An arginine on a strand near the end of the target, a DUF4019 domain-containing protein from Glaciimonas, sits where a helix, a loop and a short strand of the starting 92-residue minibinder meet. Every structure and effect described here is computed, with no binding measurements behind it.

Target sequence: MTHSLLIKKFWPSVILATGVMLCHGPAFAQTVSLDSALTAATQWAMLADANQAERMWTASGAVMQKSITKEDWTKYLANLRNDLGSLNGREWAEIVRVGQPANLPKGEYVNVVFSSRFANSPTGEAVSLMLSGGHWVPVGYVVRKIQPAVPNAAVPAK

Starting binder: SLDDLDPEFQRLIRRLARLMRRFRRFMRDLFADDDPDNFYGVMGEDIYDDDAEPVDDPEDFLLRFYEESSEEEFRRRVRRLYRYKRRFFRRL

Backbone model:
């Protein structure tokens, strides 16, 4: 009885056999990695909600800091958030692992995608993270406004 | 196991997973849009590149939540996510 249940838990023998301790599965055990990426992205985006662009820049990785100065980032973010209005809600949507960007240092990169409703527009909001020293470090921030569709049976097209 | 949940809630999970897949496709199309007036970004132009792979399938993601939280918390999260995703597409 219990044994058949354990098959779907996937690696049950581990708890009794050490090496697995693991739920290891790897890189994937990613439950830790997933939670840390989601937490890092969320906390960094909340700095923008609090109008703390300088802290966002200071917490970003060298990739971002070499791409934009603290002053330019602060002006860029202020203009963006003035256009969007105040945040009404943010909900996690997805985490995506992406290939090595051609013009960036070798490393593991993920994007955390949110659905974020601002007073003036619903958006897709994405935070790019790079794995550095065992920690997810923010290196990018992208927002796209969602255009309202005409209500009918169709889902939003492409 | 999610099989331990009542059948009605298992149906809700499957409906949520379908909405999450629709939402994923919608976001991929949104970020593939070439409109420069609808791009606000630093270092993130390839949110969904050709090699992009979701960290998990929606049902695998929900299974992890089930295993990592109390059943009560899991049920609340599933219902909240379902209502949000459903409302999102209705308003869209």
């Amino acid at each position: 009885m219990t044994h058949s249940l354990l098959i779907k838990k996937f690696w049950p023998s581990v708890i009794l056999a050490t090496g697995v301790m693991l739920c290891h599965g790897p890189a994937f055990a990613q439950t830790v990695s997933l939670d840390s990426a989601l937490t890092a992205a969320t906390q960094w985006a909340m700095l923008a909600d609090a109008n703390q662009a300088e802290r966002m820049w200071t917490a970003s990785g060298a990739v971002m800091q070499k791409s934009i100065t603290k002053e330019d980032w602060t002006k860029y973010l202020a203009n963006l958030r003035n256009d969007l209005g105040s945040l009404n809600g943010r909900e996690w949507a997805e985490i995506v692992r992406v290939g090595q960007p051609a013009n960036l240092p070798k490393g593991e990169y993920v994007n955390v995608v949110f659905s974020s409703r601002f007073a003036n527009s619903p958006t897709g909001e994405a935070v790019s993270l790079m794995l550095s020293g065992g920690h997810w470090v923010p290196v990018g921030y992208v927002v796209r406004k969602i255009q309202p569709a005409v209500p009918n049976a169709a889902v939003p097209a492409k | 196991s999610l099989d331990d949940l009542d059948p009605e809630f298992q149906r809700l999970i499957r409906r949520l997973a379908r909405l999450m897949r629709r939402f994923r496709r919608f976001m991929r199309d949104l970020f593939a849009d070439d409109d420069p007036d609808n791009f606000y970004g630093v270092m993130g132009e390839d949110i969904y590149d050709d090699d992009a792979e979701p960290v998990d399938d929606p049902e695998d993601f929900l299974l992890r939540f089930y295993e990592e939280s109390s059943e009560e918390e899991f049920r609340r999260r599933v219902r909240r996510l379902y209502r949000y995703k459903r409302r999102f597409f209705r308003r869209l």

That arginine is Arg144. The binder's first helix lies across the target's sheet, while its strand pairs with the target's Tyr141 and Val143. Each variant derives from the best design so far, called the template. Mutated residues always belong to the binder, and the residues they touch to the target.

The first variant combines F31W and G41I. Phe31, in the first helix, rests on Gly124, Ala126, Val142 and Arg144, and the strand's Gly41 makes a backbone hydrogen bond to Tyr76. The pair ranks worse. Trp31 keeps the same neighbours and Ile41 reaches Met64 and Gly140, but the binder shifts and loses packing elsewhere. Added bulk at either position may be responsible.

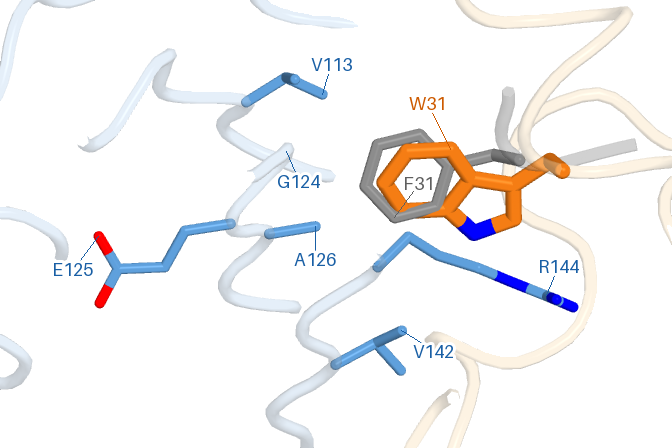
F31W by target Gly124, Ala126, Val142 and Arg144, with the old side chain gray, the new one orange and target residues blue. Each close-up shows one of several predicted models, with close polar atoms joined by dashes; a bond that most other predictions lack is treated as absent in the text.

V42P replaces a strand valine that touches Met64, Ile68 and Trp73 and pairs with the backbone of Tyr141. The ranking is essentially unchanged. Proline, which lacks an amide hydrogen, loses that pairing and touches only Ser67. New packing by binder Met43 and Val55 may compensate.

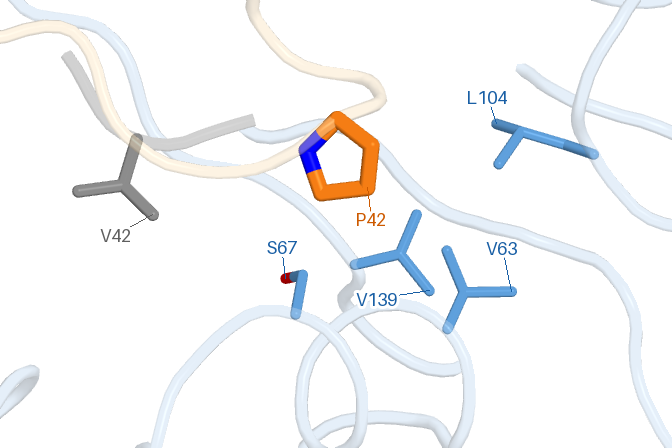
V42P near target Val63, Ser67 and Val139, with the old binder overlaid on the new pose.

D33S and I47P alter two loops. Asp33 bonds to Arg144 through its backbone, while Ile47 lies against Asn111, Ala126 and Val142. Together they are predicted to strengthen binding, and both enter the template. Ser33 only grazes Arg144, and Pro47 keeps a backbone bond to Asn111 while trading Val142 for Val113. Proline may stiffen its loop usefully, though neither mutation is tested alone.

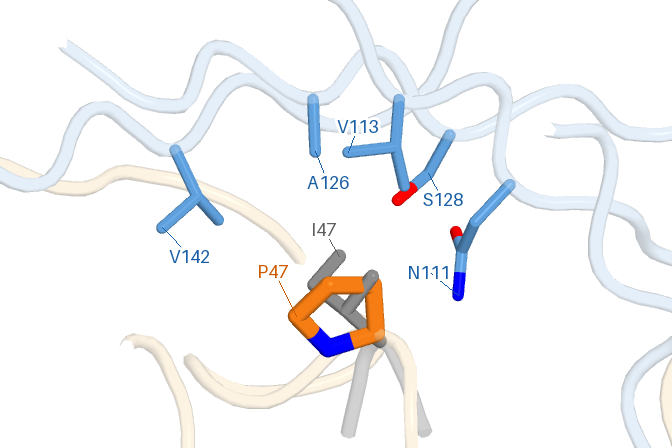
I47P among target Asn111, Val113, Ala126 and Val142.

V42F enlarges the strand valine, which in this template touches Val63 and Leu104 and pairs with Val139. It scores below the template. Phe42 meets Met64, Ser67, Ile68 and Trp73 and pairs with Tyr141 instead, while binder Tyr40 loses its backbone bond to Tyr76. Moving the strand may cost more than the ring gains.

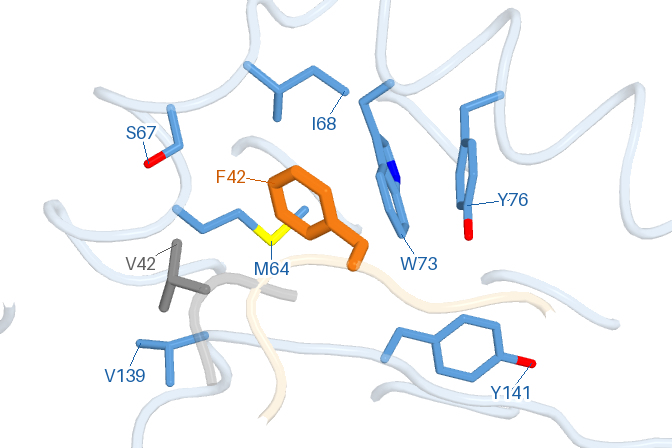
V42F by target Met64, Ile68, Trp73 and Tyr141, with the old binder overlaid on the new pose.

M27H and F31Y put polar groups on the first helix, where Met27 covers Val113, Ser115 and Gly124, and Phe31 covers the adjoining patch around Ala126 and Val142. The predicted effect is strongly negative. His27 merely brushes Ile146, and Tyr31 retains only Arg144. This largely nonpolar surface probably cannot repay the cost of burying one or both polar groups.

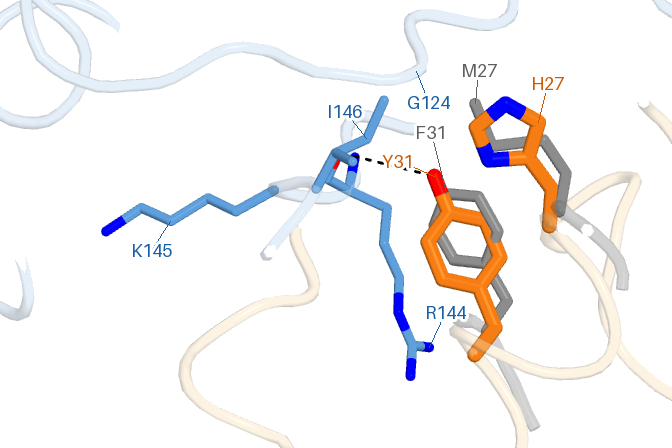
M27H and F31Y near target Gly124, Arg144 and Ile146, with the old binder overlaid on the new pose.

E53L changes a loop glutamate that skims Gly99, and R87Q a third-helix arginine with no lasting contact. The variant ranks level with the template. Leu53 lies along Arg97, Val98 and Gly99 and pairs with the Arg97 backbone. The contacts do not explain why this brings no gain.

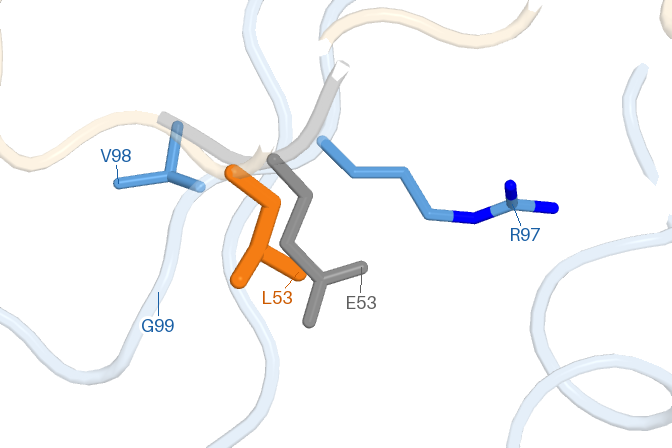
E53L alongside target Arg97, Val98 and Gly99.

F88M removes a third-helix ring that spans Ser115 and Ile146. This variant is predicted to bind far more weakly. Met88 keeps only Ser115, and as the binder shifts, its Met27 leaves Val113. A broad, rigid ring seems to bridge this part of the site better than a flexible chain.

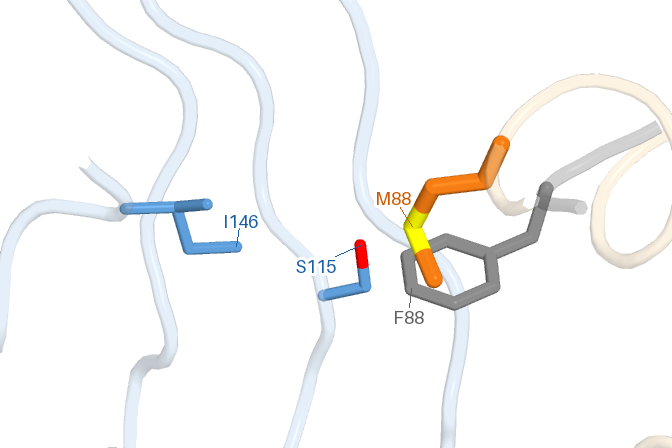
F88M beside target Ser115 and Ile146.

L30M comes with R91K. Leu30, in the first helix, leans on Arg144 and Ile146, and Arg91, in the third, sits near the like-charged Arg117. The combination is predicted to weaken binding. Lys91 has no stable contact, Met30 loses Arg144, and binder Phe26 leaves Ile146. Lost packing plausibly outweighs any relief from repulsion.

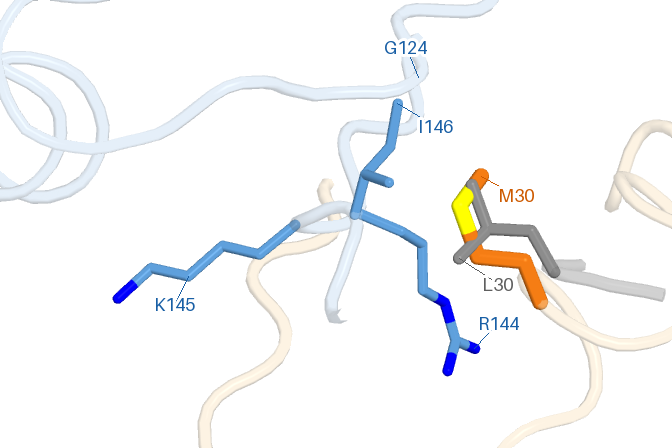
L30M near target Arg144, Lys145 and Ile146.

Y48W and Y84M replace two tyrosines. Loop residue Tyr48 hydrogen-bonds to Glu94 and covers Val96 and Val113, while Tyr84, in the third helix, touches Glu91. The predicted effect is neutral. Trp48 moves to Asn111 and Ala126 and bonds to Ser128, and Met84 touches Glu91 and Ala93, suggesting an even exchange.

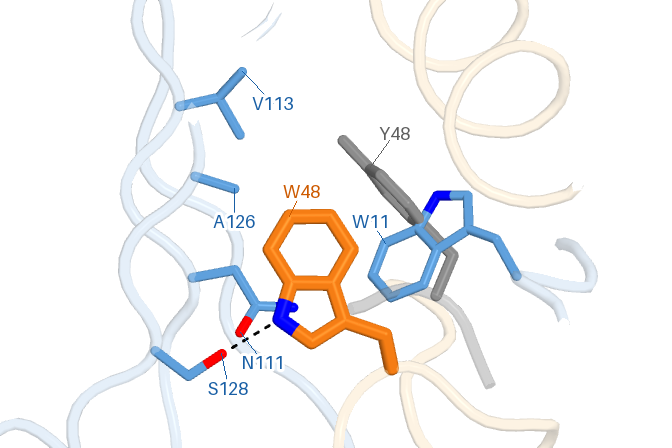
Y48W by target Asn111, Ala126 and Ser128, with the old binder overlaid on the new pose.

Y40W and Y48F change that same loop tyrosine and one in the strand. Tyr40 nestles among Met64, Ile68, Trp73 and Tyr76, with hydrogen bonds to Ser67, Tyr76 and Tyr141. The result ranks worse. Trp40 keeps only packing against Ile68 and Tyr76, and Phe48 holds both valines but loses Glu94. Missing hydrogen bonds at either site could account for the decline.

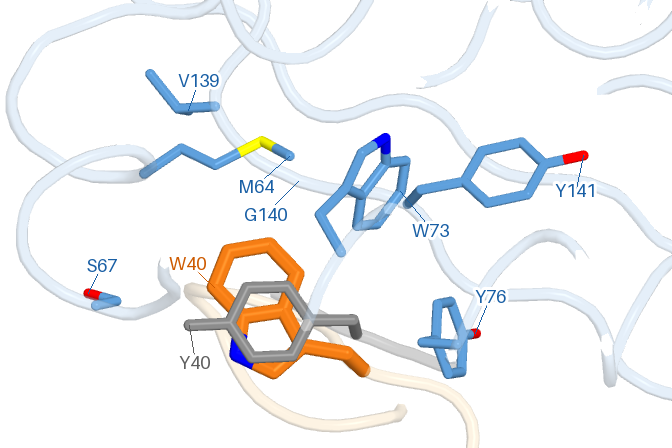
Y40W among target Met64, Ser67, Trp73, Tyr76 and Tyr141.

Y48W alone again removes the hydroxyl that bonds to Glu94. It scores about the same as the template. Here Trp48 stays on Val96 and Val113 without that bond, so a large aromatic side chain may be enough at this position.

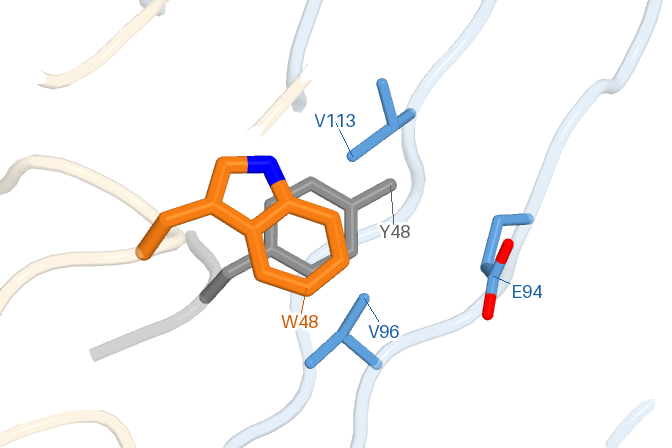
Y48W beside target Glu94, Val96 and Val113.

F23L and F61S remove two rings, Phe23 lying on Ala93 and Ser115 from the first helix, and Phe61 on Leu34 and Trp92 from the second. The variant is predicted to bind more tightly and becomes the template. Leu23 keeps both partners, and Ser61 keeps Trp92. In the shifted pose, binder Met20 reaches Trp92, Arg24 bonds to the Ala93 backbone, and Arg28 forms a salt bridge with Glu94. One or both smaller side chains may let the first helix settle more favorably.

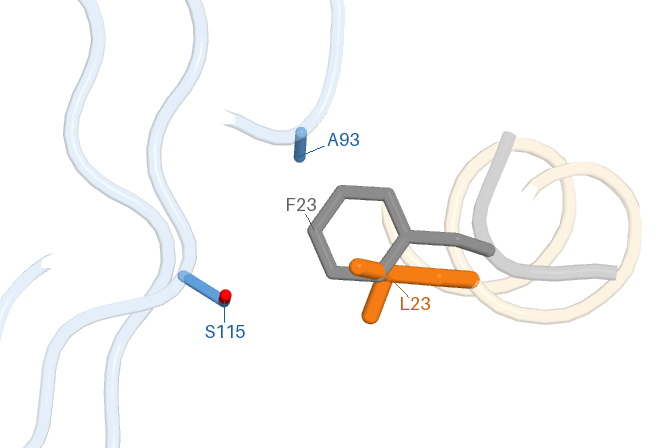
F23L against target Ala93 and Ser115.

N38H changes a loop asparagine resting on Arg144, and E68D shortens a second-helix glutamate near Asp35. Predicted binding hardly changes. His38 makes only glancing contact with Tyr76, Val142 and Val143, and Asp68 still faces a like charge, so any repulsion presumably persists.

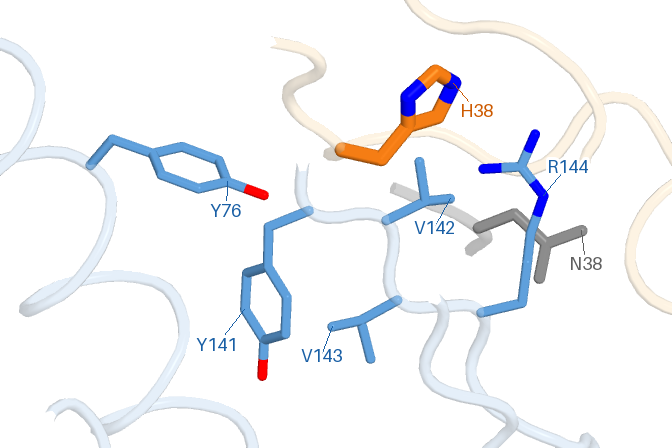
N38H near target Tyr76, Val142 and Arg144, with the old binder overlaid on the new pose.

V42F returns on a template whose Val42 touches only Trp73. It scores above the template and is kept. Phe42 contacts Met64, Ile68 and Trp73 and pairs with Tyr141, while binder Asn38 gains a backbone bond to Lys145. Earlier, this mutation displaced a well-seated valine and shifted the pose. Here it appears to fill a loosely occupied site without moving the binder.

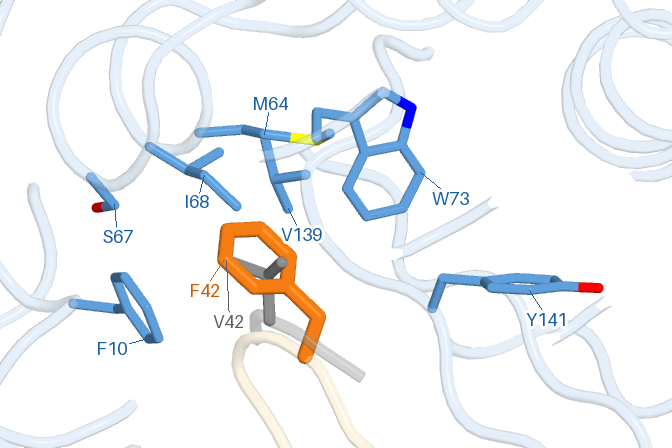
V42F among target Met64, Ile68, Trp73 and Tyr141.

E45F replaces a loop glutamate that touches His3, and S61F restores the ring where Ser61 meets Trp92. The pair ranks far worse. Phe45 lodges among Val98, Pro101, Leu104, Tyr109, Ser128 and Val139, and Phe61 regains Leu34. However, the binder moves, its Arg24 loses the bond to Ala93, and its Arg28 loses Glu94. The new packing probably comes at the expense of the first helix's fit, though the two mutations cannot be separated.

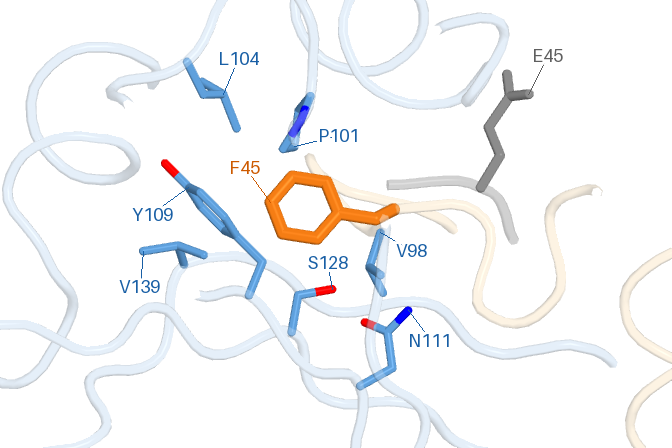
E45F by target Val98, Pro101, Leu104 and Tyr109, with the old binder overlaid on the new pose.

The best design carries F23L, D33S, V42F, I47P and F61S. It ranks far better than the start, and its interface is predicted with confidence.

Final binder: SLDDLDPEFQRLIRRLARLMRRLRRFMRDLFASDDPDNFYGFMGEDPYDDDAEPVDDPEDSLLRFYEESSEEEFRRRVRRLYRYKRRFFRRL

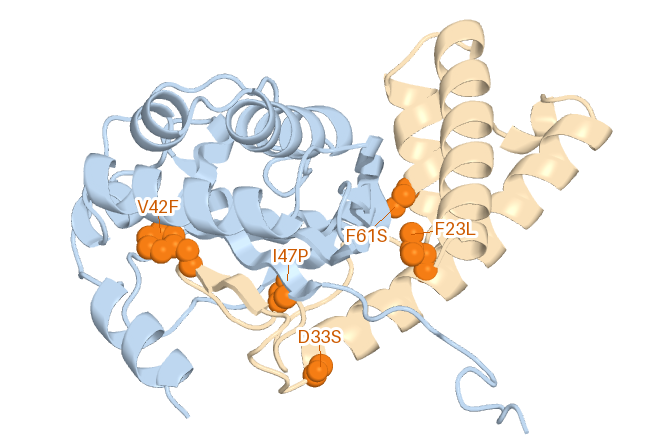
The final complex, with the target pale blue, the binder pale orange and side chains that differ from the start as orange spheres.

The predictions favor a nonpolar binder face over the target's sheet, with Leu23 on Ala93, Met27 on Val113, Leu30 and Phe31 against Arg144, and the ring of Phe88 bridging Ser115 and Ile146. They also favor a binder strand paired with Tyr141 and Val143, carrying tyrosine at position 40 and, where the pose accommodates it, phenylalanine at 42 against the target's Met64, Ile68 and Trp73. Binder position 48 accepts tyrosine or tryptophan, while proline at 47 and serine at 61 are supported only as parts of paired changes. The predictions argue against losing the ring at 88 and, less directly, against polar groups at 27 and 31 or added bulk that unseats the first helix.